The binder covered a mostly helical surface on a DUF4142 domain-containing protein from an unclassified Flavihumibacter, where tyrosines and leucines lay among charged side chains. Every structure and binding verdict here came from prediction, and none was measured.

Target sequence: MKYALLILLLQPLTLLAQQYPVYTSSWYSEDNTVNLYAIESEQQALVGKLGDAARAIKKIPLQQIDSEELLSRVEEMKGWYSKCISKLSMYSSNQYSPPVQQLAAELTEETETYFQQLLADTLIQERINYARKKIRERNLPQPRKVRVIWQFMP

Starting binder, a 71-residue minibinder: MKMTKEEIMQELLKEIKRLKKELAELGENDIIERFEVEQKIRWATMGYSFVMPIPANDEPYRKVYKYYKSK

Modelled complex:
Amino acid sequence: MKYALLILLLQPLTLLAQQYPVYTSSWYSEDNTVNLYAIESEQQALVGKLGDAARAIKKIPLQQIDSEELLSRVEEMKGWYSKCISKLSMYSSNQYSPPVQQLAAELTEETETYFQQLLADTLIQERINYARKKIRERNLPQPRKVRVIWQFMP
Amino acid sequence: MKMTKEEIMQELLKEIKRLKKELAELGENDIIERFEVEQKIRWATMGYSFVMPIPANDEPYRKVYKYYKSK
Repeated sequence: MKYALLILLLQPLTLLAQQYPVYTSSWYSEDNTVNLYAIESEQQALVGKLGDAARAIKKIPLQQIDSEELLSRVEEMKGWYSKCISKLSMYSSNQYSPPVQQLAAELTEETETYFQQLLADTLIQERINYARKKIRERNLPQPRKVRVIWQFMP
Repeated sequence: MKMTKEEIMQELLKEIKRLKKELAELGENDIIERFEVEQKIRWATMGYSFVMPIPANDEPYRKVYKYYKSK
């Protein structure tokens, strides 16, 4: 506690001991501030939904997996990811300032990396593989019946 | 009931440090939890940048963001 308080006081003290003039800049403009906040809020909310979907998949016991339901939940997870990427891509337009475009690009990359990590997660992979195996087994041809044909014997 | 700019900055720095400790306590396989904590830290770091006056480019914001991500 004392060291954390000292660090806080030392770091901002040089800044707080002098009155800051409020600077106007392209970074601090009302449009930039609103857009930077909106990007963070939108990404955070949609990634939260993505994480919730991933947690739900991880909690399903293997013995209780309905294969169609599991794959539907995986599609829901992909849907939240795709929606997040789609929202972030709106900020790549030239109507937005370079800092806004750059943040959207960085968050896009982080969200893509996160989604790939979720897809590679051991528990999620186990469930996806199990469901695919079950669907494959259901779609395999039935084993051919080996018929013992009675010979007509006198 | 409004906090002063300085009080907001102090609370944001305190929160960032708490979140960094939480992140350090999470395991490599806690992918969802790690990402969510990292998201909170980015938001707190951005909030710090909006409250504290920063020079006319986004370099200070990126320095704070890069500094945090290097830890």

In the starting model, the binder's second helix made most of the contacts, running from Ile31, against the target's Tyr114, to Phe50, against its Thr33 and Leu36. Each variant was built on the current lead, initially this starting design.

## Variant 1: I32W and E36S

As a variant of the current lead, I32W with E36S was predicted to be a far weaker binder. On helix 2, Ile32 had packed against the target's Gly51, Ala54, Arg55 and Leu118, while Glu36 formed a salt bridge with that arginine. Tryptophan may have been too bulky, and serine lacks the charge, but no reliable pose emerged to check either idea.

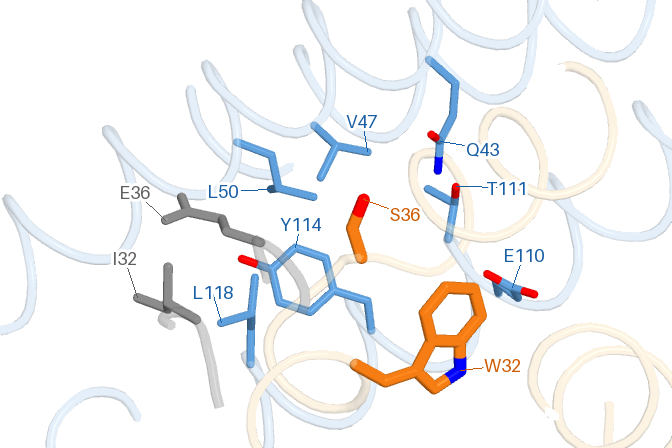
I32W and E36S overlaid on the earlier pose near target Val47, Tyr114 and Leu118, with old side chains gray, new ones orange and target residues blue. Each close-up shows one of several predicted models, with close polar atoms joined by dashes; the description keeps to bonds found in a majority of the models.

## Variant 2: K14F and R42T

Much weaker binding was computed for K14F with R42T. Lys14, on helix 1, had no consistent contact, whereas Arg42, on helix 2, had bridged the target's Glu40 and Glu110 and touched its Leu107. The variant found no convincing placement. Losing that long, positive side chain was the likelier cause, though the mutations were not separated.

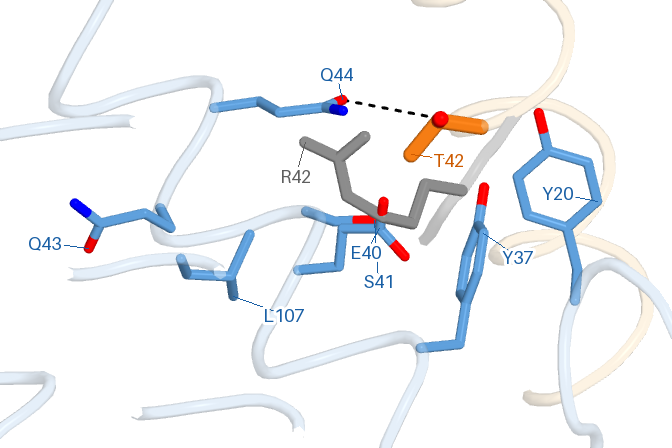
R42T beside target Glu40, Gln43 and Leu107.

## Variant 3: I32L and E36D

Following I32L and E36D, the binder was expected to bind far less tightly, and its pose was uncertain. Both mutations were conservative, but leucine branches differently and aspartate is shorter. The surface around the target's Arg55 may require a particular shape or reach as well as suitable chemistry.

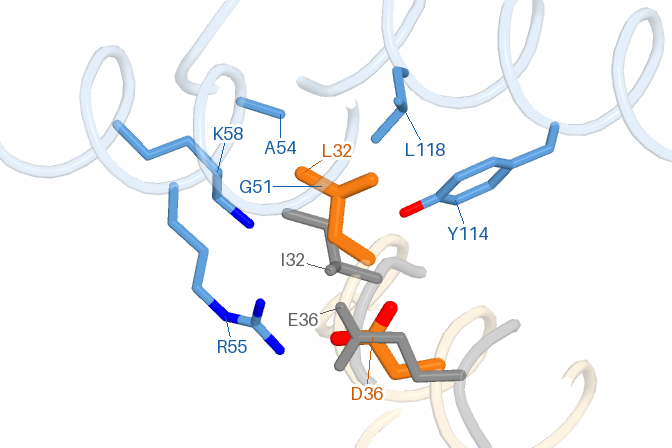
I32L and E36D overlaid on the earlier pose near target Ala54, Arg55 and Leu118.

## Variant 4: K40Y and F50Y

K40Y with F50Y was worth a look because it severely impaired predicted binding. On helix 2, Lys40 had no lasting contact, and Phe50 had rested on the target's Thr33 and Leu36. An added hydroxyl might suit that largely nonpolar patch poorly, but without a trustworthy pose neither tyrosine could be singled out.

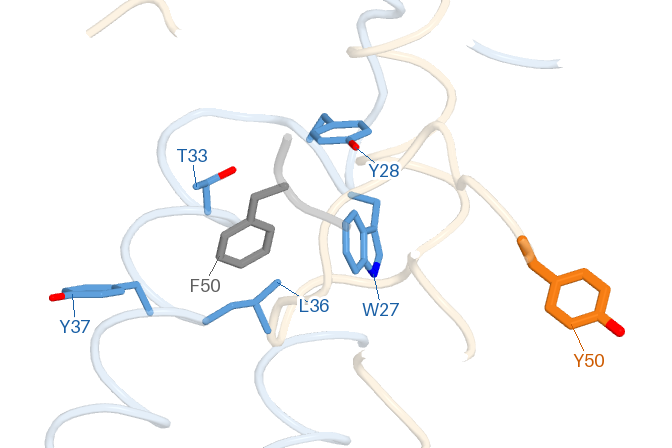
F50Y overlaid on the earlier pose near target Thr33, Leu36 and Tyr37.

## Variant 5: K20E and T45S

The predicted effect of K20E with T45S was positive, and this variant became the current lead. Position 20, on helix 1, reversed its charge but had no consistent contact before or after. On helix 2, Ser45 grazed the target's Leu6, where Thr45 had held no partner. The binder adopted a different pose, and these sparse contacts did not explain the gain.

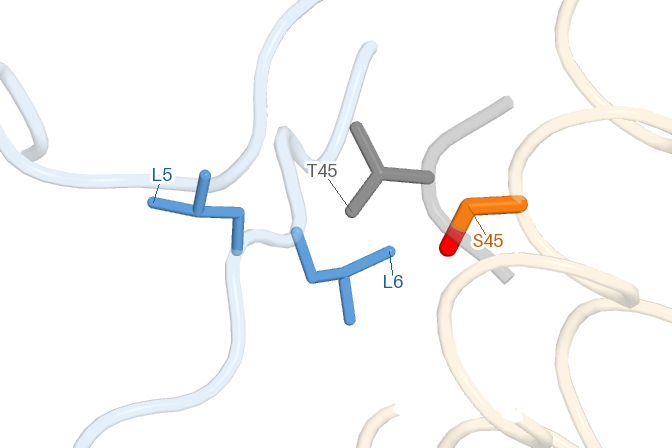
T45S beside target Leu5 and Leu6.

## Variant 6: F35M and E38M

With F35M and E38M in place, the binder outperformed the current lead in the prediction, and both were kept. On helix 2, Met35 retained phenylalanine's packing against the target's Glu110 and Tyr114 but not its Val47. Met38 gave up glutamate's contact with the target's Tyr3. The pose shifted, bringing the binder's Ile31 onto the target's Leu118, so flexible methionine may have let the helix settle better.

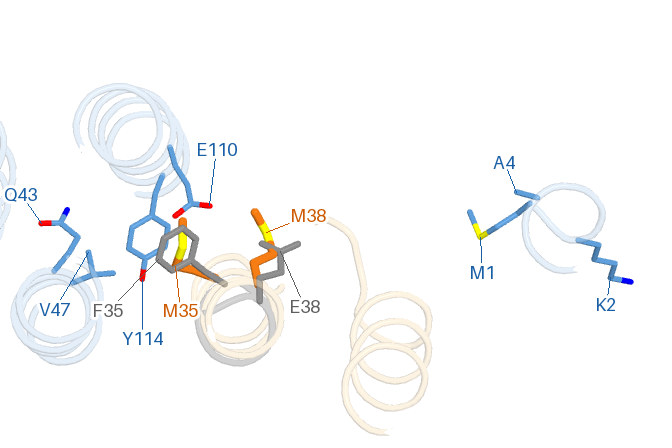
F35M and E38M with target Val47, Glu110 and Tyr114.

## Variant 7: P60A and Y67L

The variant carrying P60A and Y67L was modelled as a stronger binder and became the current lead. On helix 3, Ala60 brushed the target's Tyr28, where proline had no regular partner. Leu67 covered the target's Val34 and Tyr37, just as tyrosine had. With contacts so similar, alanine's preference for helices offered one possible explanation.

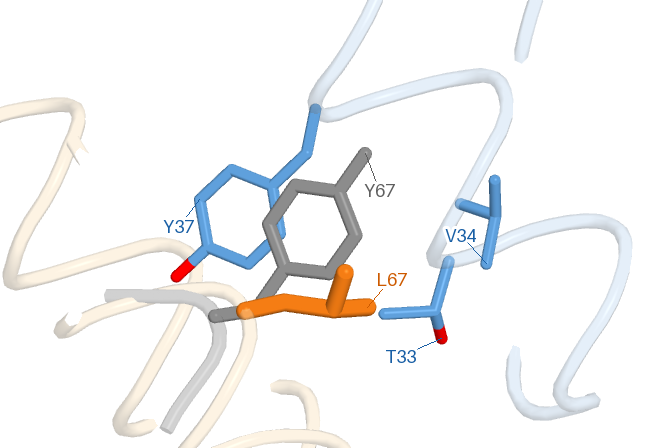
Y67L beside target Thr33, Val34 and Tyr37.

## Variant 8: E20Y and K40S

For E20Y with K40S, the computed binding was far weaker. In the current lead, the binder's Glu20 had come to hydrogen-bond with and pack against the target's Tyr20, and tyrosine did neither. Ser40 lost lysine's slight contact with the target's Gln44. The pose moved, and although the binder's Gln39 gained a hydrogen bond, its Trp43, Val64 and Leu67 lost contacts. The carboxylate may have helped anchor helix 1.

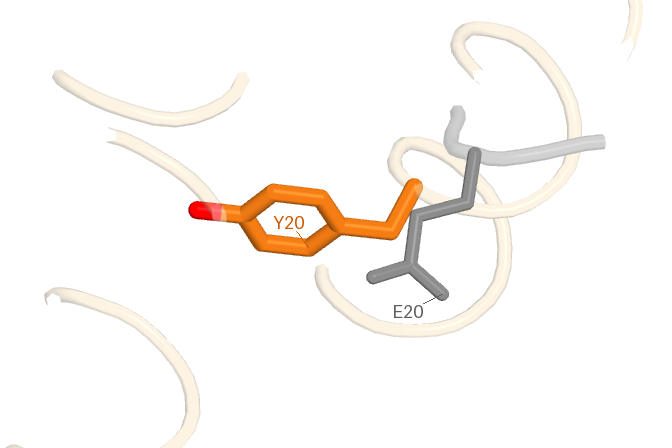
E20Y with the old binder overlaid on the new pose and no target residue close enough to draw.

## Variant 9: E36F and Y68F

After E36F and Y68F, the binder was expected to hold the target much less tightly. Phe36 lost the salt bridge to the target's Arg55 and found no replacement. On helix 3, Phe68 packed against the target's Tyr37, which Tyr68 had only skimmed. The binder's Met35 gained the target's Val47, while its Ile31 left Leu118. The new packing apparently could not offset these losses.

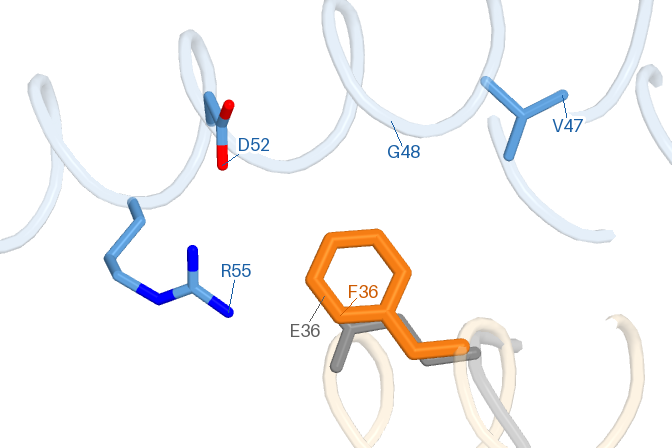
E36F near target Val47, Asp52 and Arg55.

## Variant 10: E36W and Q39Y

E36W with Q39Y deserved attention for sharply reducing predicted binding. Trp36 traded the salt bridge for packing on the target's Gln44 and Gly48. Tyr39 spread onto the target's Glu40, Gln43 and Leu107, but lost Gln39's backbone hydrogen bond with Gln44. As the pose shifted, the binder's Ile31 left the target's Tyr114 and its Arg42 left Leu107. The large rings seemed to add contact at their neighbours' expense.

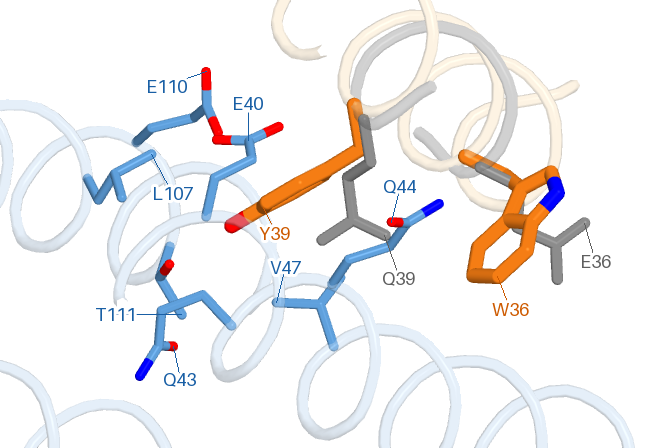
Q39Y and E36W with target Gln43, Gln44, Val47 and Leu107.

## Variant 11: S45A and Y48L

The modelled effect of S45A with Y48L was strongly negative. Both helix 2 mutations removed a hydroxyl. Ala45 lost serine's light touch on the target's Tyr20, and Leu48 grazed the target's Leu16 where tyrosine had grazed Ala17. The binder docked differently, but such marginal contacts did not account for so large a loss.

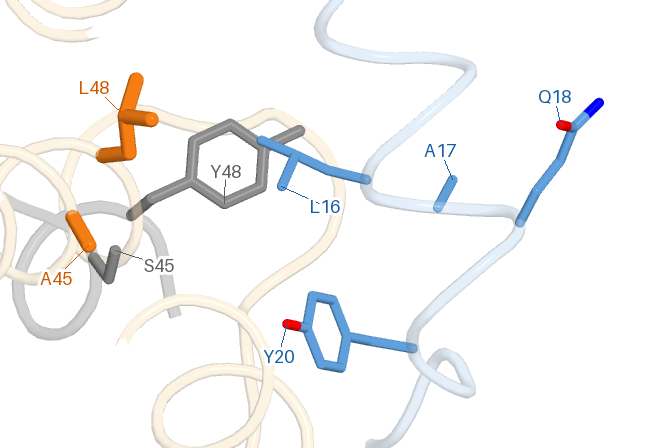
Y48L and S45A near target Leu16, Ala17 and Tyr20.

## Variant 12: K40L and M46F

With K40L and M46F, the binder was predicted to fall far short of the current lead. Met46, on helix 2, had nestled among the target's Tyr23, Leu36, Tyr37 and Glu40, whereas Phe46 kept only Tyr37. Leu40 brushed the target's Ile7 instead of Gln44. The pose shifted, and the binder's Trp43 and Gly47 lost their backbone hydrogen bonds with Tyr37. A rigid ring probably fitted this recess less well than methionine.

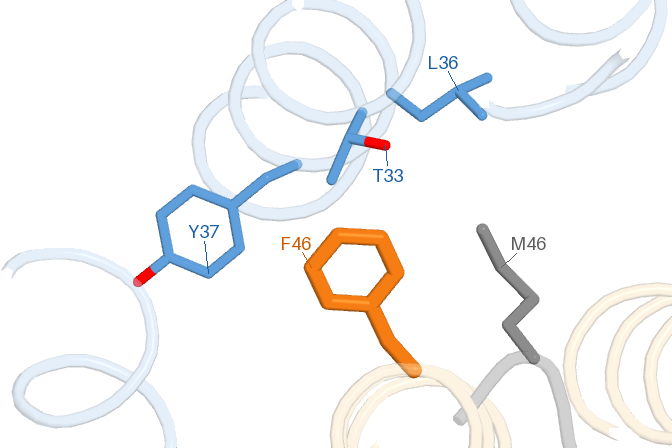
M46F near target Thr33, Leu36 and Tyr37, with the old binder overlaid on the new pose.

## Variant 13: I16R and K71R

As a variant of the current lead, I16R with K71R was computed to be a much weaker binder. On helix 1, Ile16 had packed against the target's Tyr20, and charged arginine did not. Terminal Arg71 kept lysine's hydrogen bond to the target's Gln44 and added packing. The binder shifted, and its Trp43, Phe50 and Leu67 lost contacts, making I16R the likelier, though unproven, cause.

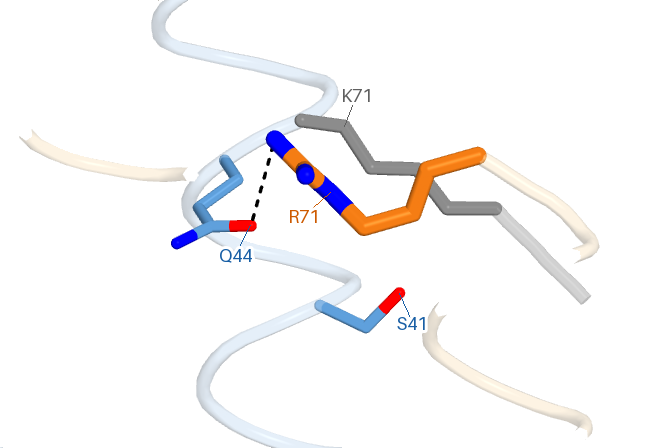
K71R near target Ser41 and Gln44, with the old binder overlaid on the new pose.

## Variant 14: F50L and K63L

Essentially unaltered binding was computed for F50L with K63L, so the current lead stayed. Leu50 kept the target's Leu36 and Tyr37 while losing its Tyr23 and Thr33. On helix 3, Leu63 replaced lysine's salt bridge to the target's Glu30 with packing. Neither the ring nor the bridge seemed essential, although opposing effects could have cancelled.

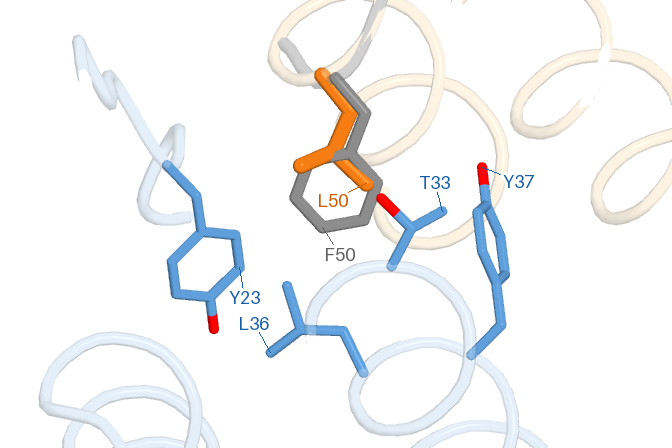
F50L among target Tyr23, Thr33, Leu36 and Tyr37.

## Variant 15: M46R and F50W

Following M46R and F50W, the binder was predicted to bind far less tightly. Arg46 formed a salt bridge with the target's Glu40 but abandoned its Tyr23, Leu36 and Tyr37. Trp50 kept none of phenylalanine's contacts, and the binder took a different pose. Added charge and bulk appeared to be poor substitutes for snug hydrophobic packing.

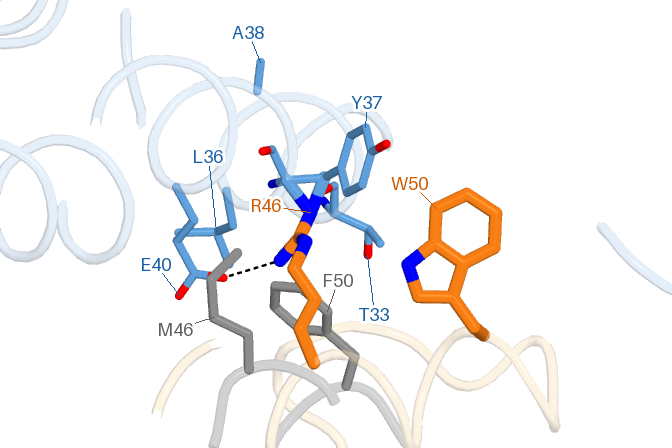
M46R and F50W near target Leu36, Tyr37 and Glu40, with the old binder overlaid on the new pose.

## Variant 16: K63R and V64F

K63R with V64F was worth examining because it greatly weakened modelled binding. Arg63 lost the bridge to the target's Glu30, and Phe64 merely skimmed the target's Tyr37, whereas Val64 had packed on Thr33. In the shifted pose, the binder's Trp43 and Phe50 also lost contacts. Since variant 14 tolerated losing that bridge, the bulk of Phe64 was the stronger suspect.

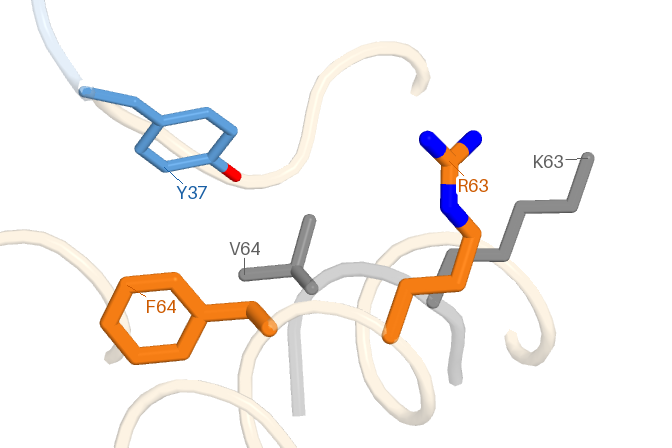
V64F and K63R near target Tyr37, with the old binder overlaid on the new pose.

## What the predictions favored

The best design was variant 7, which had accumulated K20E, T45S, F35M, E38M, P60A and Y67L. Its predicted binding was far better than that of the start, and its interface was confidently modelled.

Final binder: MKMTKEEIMQELLKEIKRLEKELAELGENDIIERMEVMQKIRWASMGYSFVMPIPANDEAYRKVYKLYKSK

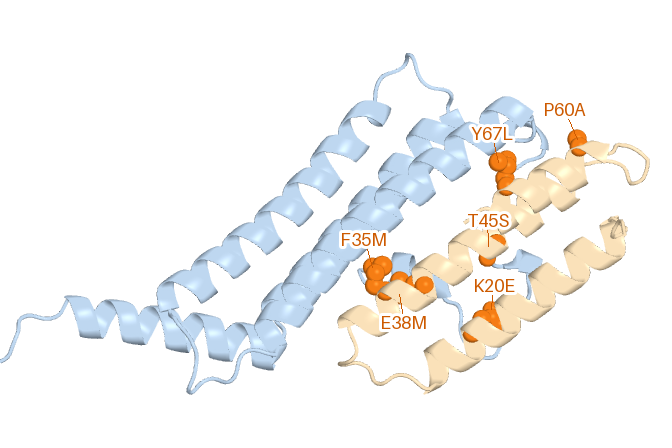
The final complex, with the target pale blue, the binder pale orange and side chains differing from the start as orange spheres.

Because mutations always came in pairs, preferences at single positions remained inferences. The predictions favored aliphatic packing from the binder's Ile31, Ile32 and Met35 around the target's Tyr114 and Leu118, with Glu36 reaching the target's Arg55 and Arg42 bridging its Glu40 and Glu110. The surface around the target's Tyr37 suited the binder's Trp43, flexible Met46, phenylalanine or leucine at 50, and compact Val64 and Leu67. The binder's Ile16 and Glu20 held the target's Tyr20.

The changes to avoid were replacing Glu36 or Arg42, putting charge at binder positions 16 or 46, and introducing larger aromatic side chains at 32, 39, 46, 50 or 64. Overall, the models favored closely fitting, moderately sized hydrophobic residues alongside well-placed charges.